Engineer: The target is the bacterial transcriptional regulator MraZ: MLLGTYPAKLAVNHRTSIPAPLRRELGEEIIIAKWYEGCLVLVGKSEFDALLTRIRGEKGLITQPVRGSEHFIFTSAYEVEMDAQGRMVIPESLIAYGGFGEDVYFLGVGDRVEIWSKQAWDGKEKEIVKEAPEYIEQLTKNGK
The starting design is a 65-residue minibinder: SREVRRAFRELAEQVAELAERMLRAGADDETTENVYRLADIMQVELETMPASELAPLLDLIRGGQ

A model of the two together, with the target as the first chain:
Amino acid sequence: MLLGTYPAKLAVNHRTSIPAPLRRELGEEIIIAKWYEGCLVLVGKSEFDALLTRIRGEKGLITQPVRGSEHFIFTSAYEVEMDAQGRMVIPESLIAYGGFGEDVYFLGVGDRVEIWSKQAWDGKEKEIVKEAPEYIEQLTKNGK
Amino acid sequence: SREVRRAFRELAEQVAELAERMLRAGADDETTENVYRLADIMQVELETMPASELAPLLDLIRGGQ
């Protein structure tokens, strides 16, 4: 299970170190793409198709997108490789989409990794903490 | 203060377990993502905050329970 929040630096050539706990789960062949909410997704190549299938909510009969279109994810996807030090270079178009400066965060989100600009994540974090009671209460009640 | 830290750790673990079960059950993707993100937030705070800061945060997350 991918979990954890890890601060990282983005070099001027857009190279960044993937945190070691996340590297172990991702493998050597990695897909990076745009994700919802202005962050990036990072996932092992073998898991990318399965991830998109889950987002669609497909059961074979109904093809309505669960969260709207996933087309922008497909069309922005790059295959990248980690170097020997566990670093990768983020494509320029994805840097622009994520609004990345020098500081970024890597998040393990169960079946994928997300990459956020520090500024975007600081805002999202506050939102999540404020809404936390509703998440916990609703899910605990519904899951029992 | 050890009790606050223990309670916070236990809740963070429960949040992570709930998120995993939601993922396997095919629950709403956006909600599942936010529950995972909450678990991530709590893990960082557990490691970086003193108990005096964890206590009000724990209360906020639980809705003042």
How does it sit on the target?

Analyst: The structures and binding outcomes here are all predictions, with no measured affinities behind them. The binder's second helix supplies most of the interface. Its Leu38 and Ile41 rest on a target helix around Ile128, its Tyr36 lies against the target's Met1, Leu3, Val109 and Gly110, and several of its polar side chains form hydrogen bonds or salt bridges. The first helix touches the target's N-terminus and the region around Ile136, while the third reaches the target's Ala132.

Engineer: Call the best design so far the parent. What does R37K do to it?

Analyst: Predicted affinity falls sharply. In the parent's second helix, Arg37 forms salt bridges with the target's Glu37 and Glu114 and lies against its Trp121 and Ile128. Lysine keeps the charge, yet the variant has no reliable bound pose. Arginine's broad, flat guanidinium group may bridge those carboxylates in a way that lysine's compact amine cannot.

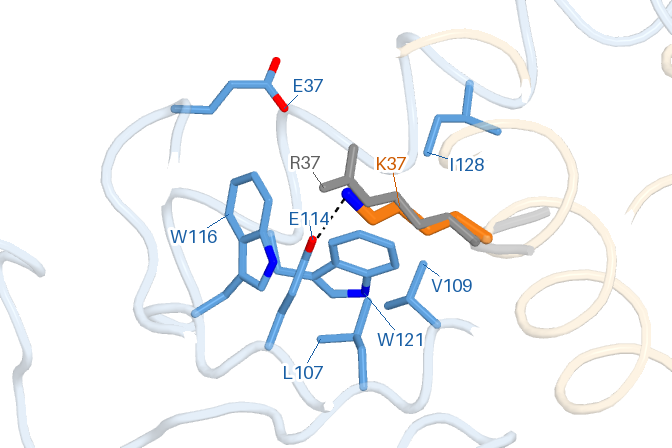
R37K is shown with the old side chain in gray, the new one in orange and target residues, including Glu37, Glu114 and Trp121, in blue. The close-ups each come from a single predicted structure, whose polar contacts are dashed; the text follows the consensus of the predictions, so the two can differ.

Engineer: And I61L, in the third helix?

Analyst: That swap is predicted to impair binding. The binder's Ile61 rests on the target's Ala132, and with leucine the complex cannot be placed with confidence. The side chains are equal in size and similarly greasy, so the position of the branch probably matters to the fit.

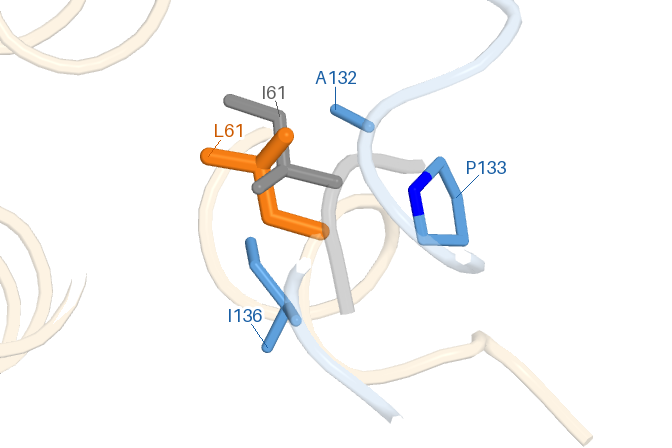
I61L appears beside the target's Ala132, Pro133 and Ile136.

Engineer: What about D29N, at the start of the second helix?

Analyst: Predicted affinity is essentially unchanged, so the parent stays. The binder's Asp29 only grazes the target's Arg54, Ile55 and Arg67, and asparagine just brushes that Arg67. Some packing shifts elsewhere, but in this parent the charge seems too loosely engaged to count for much.

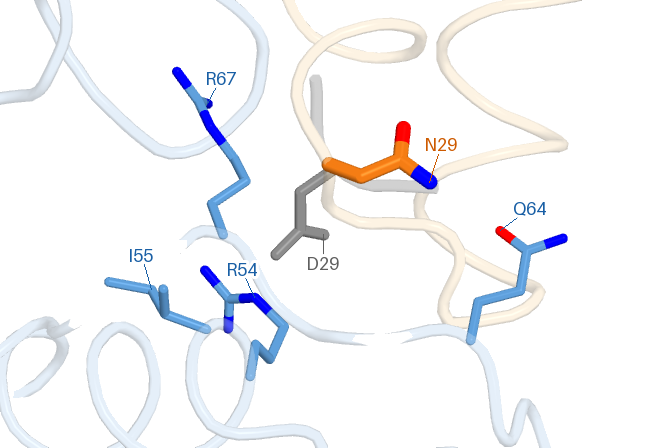
D29N is drawn with the target's Arg54, Ile55 and Arg67.

Engineer: How does E20L, in the first helix, fare?

Analyst: It is predicted to impair binding severely. The binder's Glu20 lies against the target's Met1, and the leucine variant has no dependable docked arrangement. That contact alone doesn't explain so large a loss, since leucine normally suits a methionine neighbor.

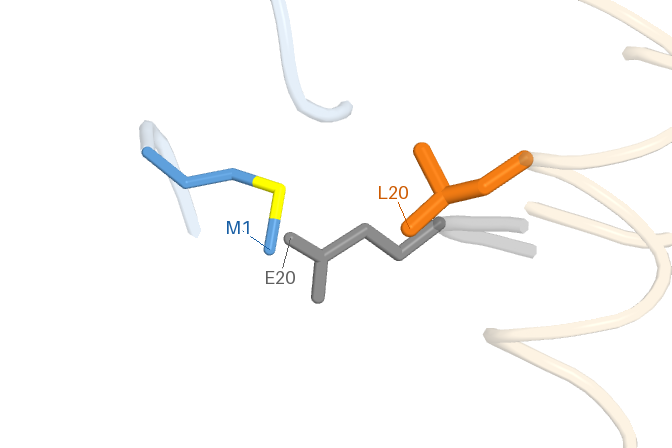
E20L is shown next to the target's Met1.

Engineer: What happens with E33L, in the second helix?

Analyst: Predicted affinity falls a long way. The binder's Glu33 hydrogen-bonds to the target's Trp35 and pairs with its Arg67 and Arg112, though it also sits near the like-charged Glu114 of the target. With leucine, the binder's placement becomes uncertain. A bulky, branched hydrophobe may fit poorly among those charges, and this swap cannot separate that cost from the removal of glutamate.

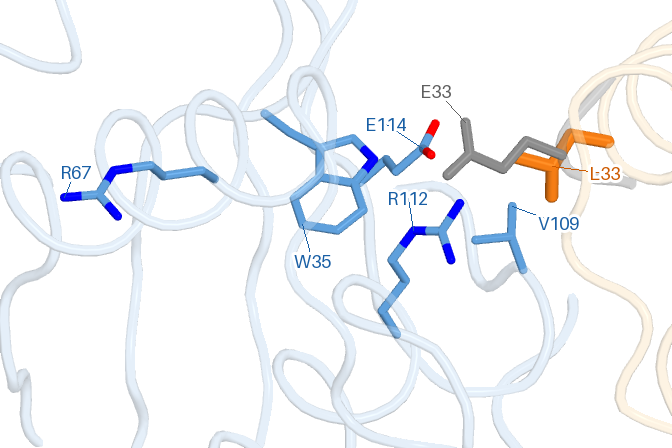
E33L sits among the target's Trp35, Arg67, Arg112 and Glu114.

Engineer: And Q43Y, further along that helix?

Analyst: Here predicted affinity falls. The binder's Gln43 has no consistent partner, and tyrosine only skims the target's Leu3. Elsewhere, the binder gains packing on the target's Tyr135, but its Met22 and Thr31 leave the target's Leu139. The ring seems to shift the interface while adding little itself.

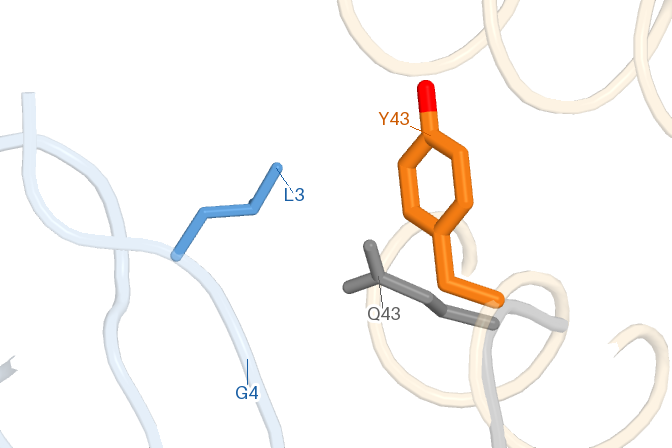
Q43Y is drawn near the target's Leu3 and Gly4.

Engineer: What does M22R do in the first helix?

Analyst: It is predicted to impair binding greatly. The binder's Met22 makes a hydrophobic contact with the target's Leu139, and no trustworthy pose emerges with arginine. A charged group is probably unwelcome against that leucine, or it may disturb packing between the binder's own helices.

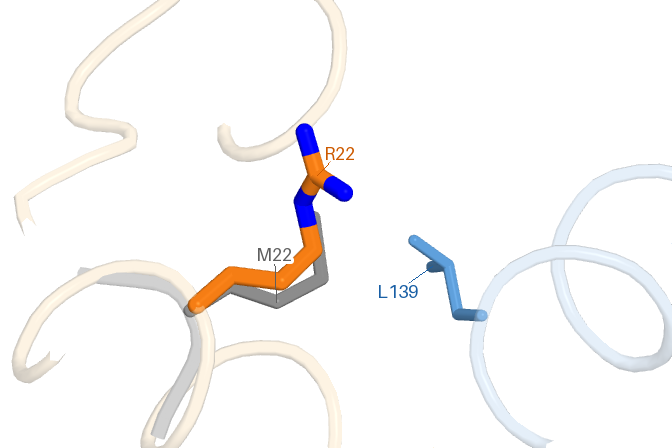
M22R is shown by the target's Leu139, with the variant laid onto the parent's pose.

Engineer: Back in the second helix, how about N34D?

Analyst: Predicted affinity falls steeply. The binder's Asn34 both touches and hydrogen-bonds to the target's Tyr135, whereas the aspartate variant finds no convincing position. Aspartate has nearly the same shape, which suggests that the site needs the amide's hydrogen-bond donor, tolerates a negative charge poorly, or both.

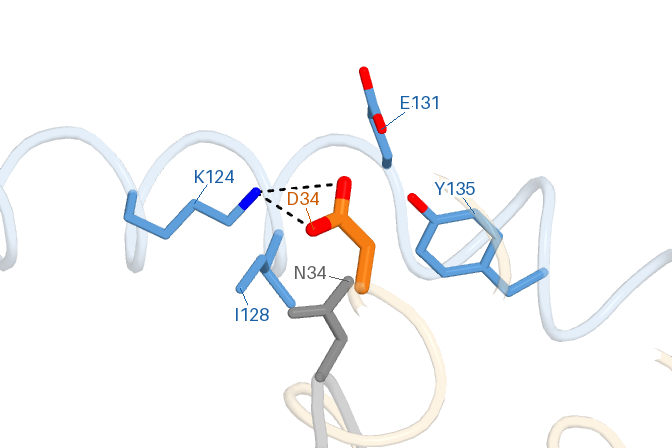
N34D appears with the target's Ile128, Glu131 and Tyr135.

Engineer: And T31I, a turn earlier?

Analyst: That is predicted to impair binding. The binder's Thr31 leans on the target's Leu139, and with isoleucine the bound arrangement is uncertain. Isoleucine would ordinarily pack well against leucine, so the contacts offer no clear reason.

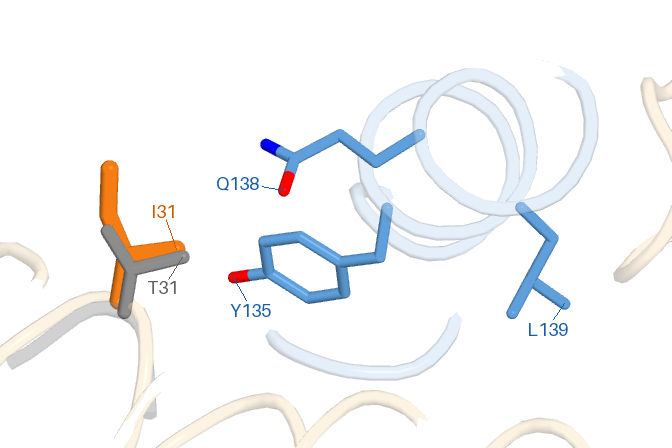
T31I is shown alongside the target's Tyr135, Gln138 and Leu139.

Engineer: What comes of R37Y?

Analyst: Predicted affinity falls heavily, and no reliable pose remains. A ring could in principle lie against the target's Trp121, as the binder's Arg37 does. But tyrosine cannot form salt bridges with the target's Glu37 and Glu114, which again points to arginine's combination of charge and shape.

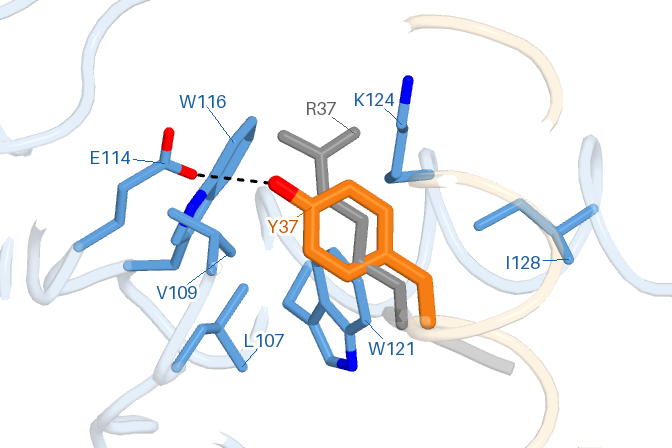
R37Y is drawn among the target's Glu114, Trp116, Trp121 and Ile128.

Engineer: What about D40N, also in the second helix?

Analyst: Predicted affinity rises, and this variant becomes the parent. The binder's Asp40 hydrogen-bonds to the backbone of the target's Gly4. Asparagine keeps that link and also reaches the target's backbone at Thr5 and Gly108. An amide can donate hydrogen bonds as well as accept them, which likely suits exposed backbone. Elsewhere, the binder's Asp28 gains salt bridges to the target's Arg54 and Arg112, while some packing on the target's Leu139 is lost.

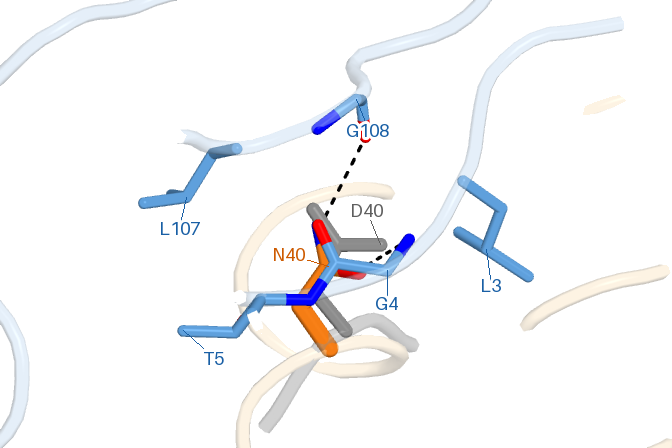
D40N appears beside the target's Gly4, Thr5 and Gly108.

Engineer: On that parent, what does E33K do?

Analyst: It is predicted to impair binding. The binder gives up Glu33's links to the target's Trp35, Arg67 and Arg112. Lysine instead pairs with the target's Asp111 and bonds to the backbone of its Val109, but brings positive charge close to its Arg112. The binder's Arg37 also loses its salt bridge to the target's Glu37, so a long cation here may unsettle that neighbor.

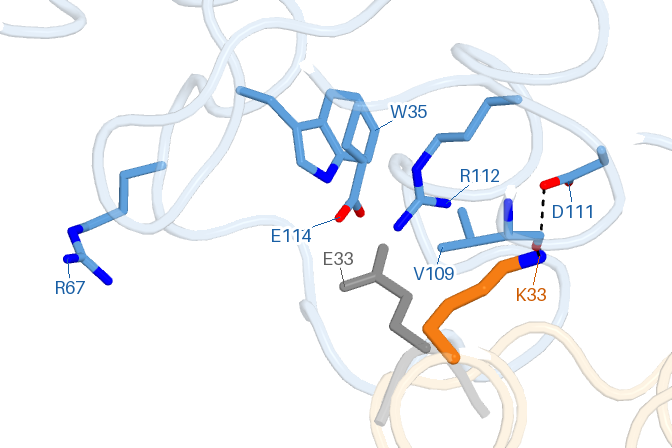
E33K is shown with the target's Val109, Asp111 and Arg112.

Engineer: And L60H, in the third helix?

Analyst: This swap is predicted to improve binding, so the parent is now D40N+L60H. The binder's Leu60 touches only the target's Val129. Histidine keeps that contact, hydrogen-bonds to the same residue's backbone, and extends to the target's Lys130 and Pro133. A polar ring seems well matched to a spot offering both packing surface and an accessible backbone group.

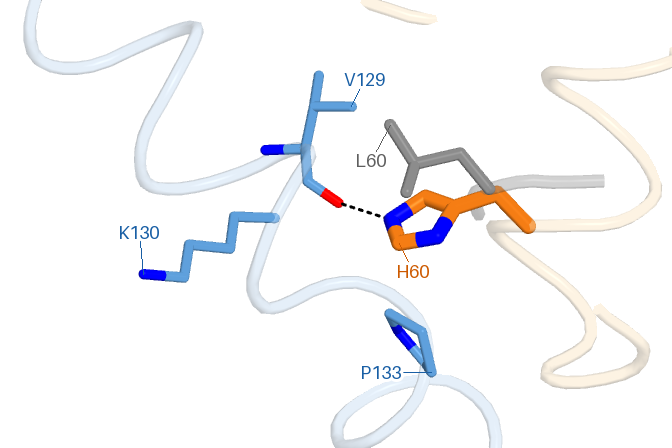
L60H is drawn against the target's Val129, Lys130 and Pro133.

Engineer: How does R37M compare with that parent?

Analyst: Predicted affinity falls by a wide margin. Methionine nestles against the target's Trp116, Trp121, Lys124 and Ile128, but arginine's salt bridges to the target's Glu37 and Glu114 are gone. The binder also loses hydrogen bonds to the target's Trp35 and Thr5. Hydrophobic packing apparently cannot replace the polar network that arginine supports.

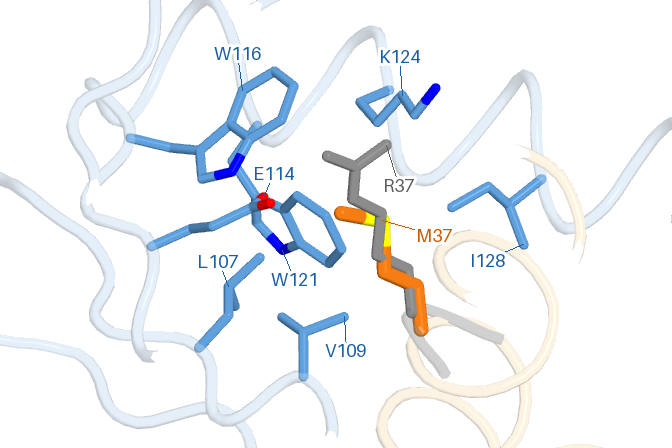
R37M sits among the target's Trp116, Trp121, Lys124 and Ile128.

Engineer: What about E45K, late in the second helix?

Analyst: Predicted affinity holds about level, and the swap isn't kept. The binder's Glu45 lies near the target's Glu125, and lysine turns that like-charge pairing into a salt bridge. It may be that water screens these charges, leaving both the repulsion and the attraction weak.

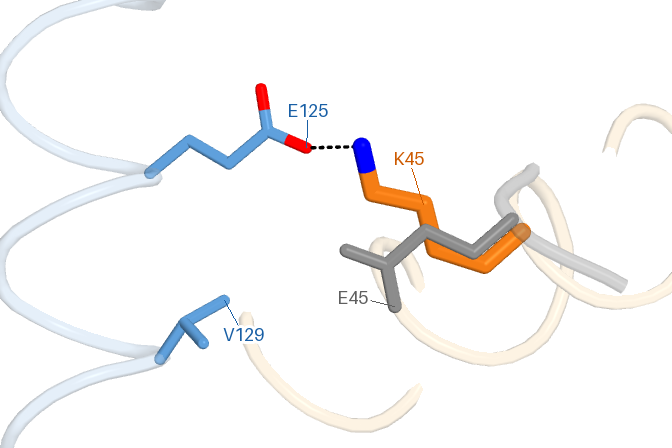
E45K appears near the target's Glu125 and Val129.

Engineer: What happens with E33A?

Analyst: Predicted affinity rises, and the swap joins the parent. Alanine hardly reaches the target, so the binder loses Glu33's bonds to the target's Trp35, Arg67 and Arg112, but it also sheds a negative charge beside the target's Glu114. The binder's Asp29 now pairs with the target's Arg112 and meets its Ile55, and the binder's Tyr36 gains contact with the target's Leu3. Since leucine and lysine fare poorly here, albeit on earlier parents, small size is probably as important as removing the charge.

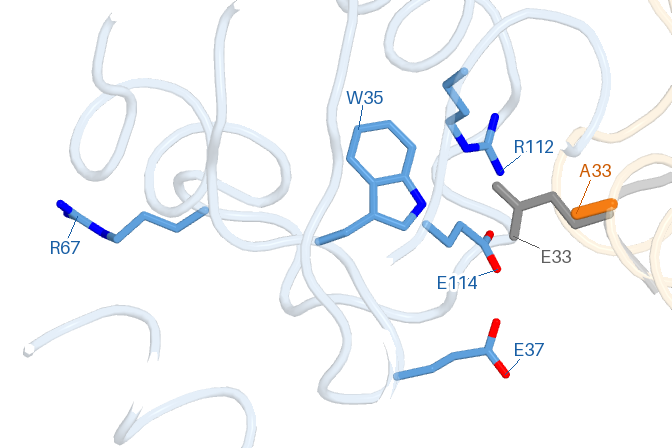
E33A is shown with the target's Trp35, Arg67, Arg112 and Glu114.

Engineer: And I61K?

Analyst: It is predicted to impair binding, so the parent stands. The binder's Ile61 sits on the target's Ala132, whereas lysine lies against the target's Ile136. The binder's neighboring His60 also loses its packing on the target's Val129. Taken with the leucine variant, this suggests that isoleucine's particular shape helps seat the third helix.

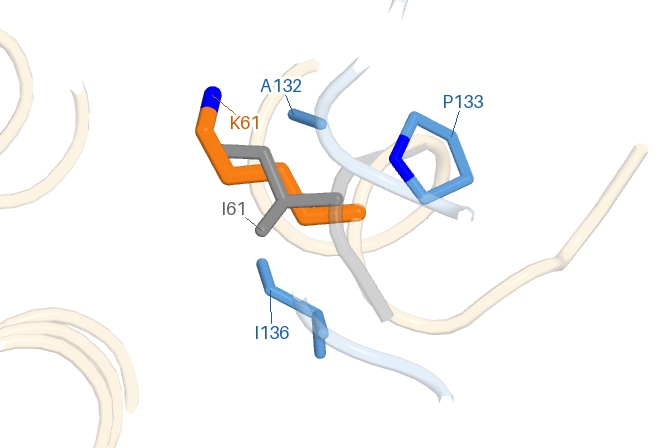
I61K is drawn beside the target's Ala132, Pro133 and Ile136.

Engineer: Which design comes out best overall?

Analyst: It is E33A+D40N+L60H, with a confidently modelled interface and a predicted affinity far above the starting design's: SREVRRAFRELAEQVAELAERMLRAGADDETTANVYRLANIMQVELETMPASELAPLLDHIRGGQ

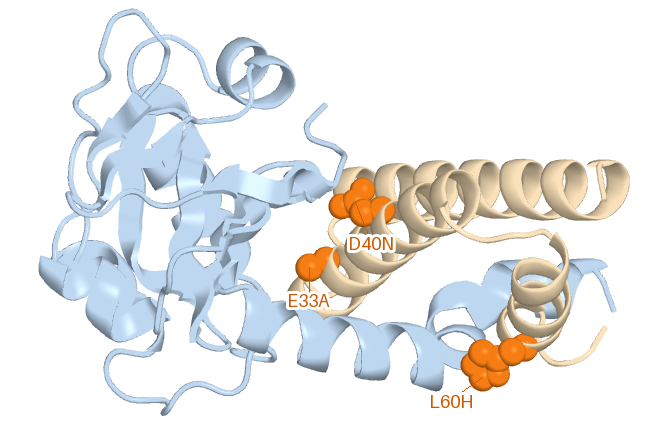
The whole final complex shows the target in pale blue and the binder in pale orange, with the side chains of E33A+D40N+L60H as orange spheres.

Engineer: So what does this target want from a binder?

Analyst: The predictions favor an interface built on the binder's second helix, with Arg37 pairing with the target's Glu37 and Glu114. Lysine, tyrosine and methionine are all poor substitutes. Around it, the binder's Tyr36, Leu38 and Ile41 supply hydrophobic packing, though no swap tests them. Neutral amides are favored over aspartate at binder positions 34 and 40, facing the target's Tyr135 and its backbone at Gly4 and Gly108. Binder position 33 does best with a small alanine, and leucine and lysine are best avoided there.

On the binder's third helix, the predictions favor His60 against the target's Val129, Lys130 and Pro133, and Ile61 on the target's Ala132. They also favor keeping the binder's Glu20, Met22, Thr31 and Gln43 over the replacements tried. Added hydrophobic bulk or an extra salt bridge does not by itself raise predicted affinity. The gains appear to come from hydrogen bonds to the target's backbone and from leaving room in its cluster of charges.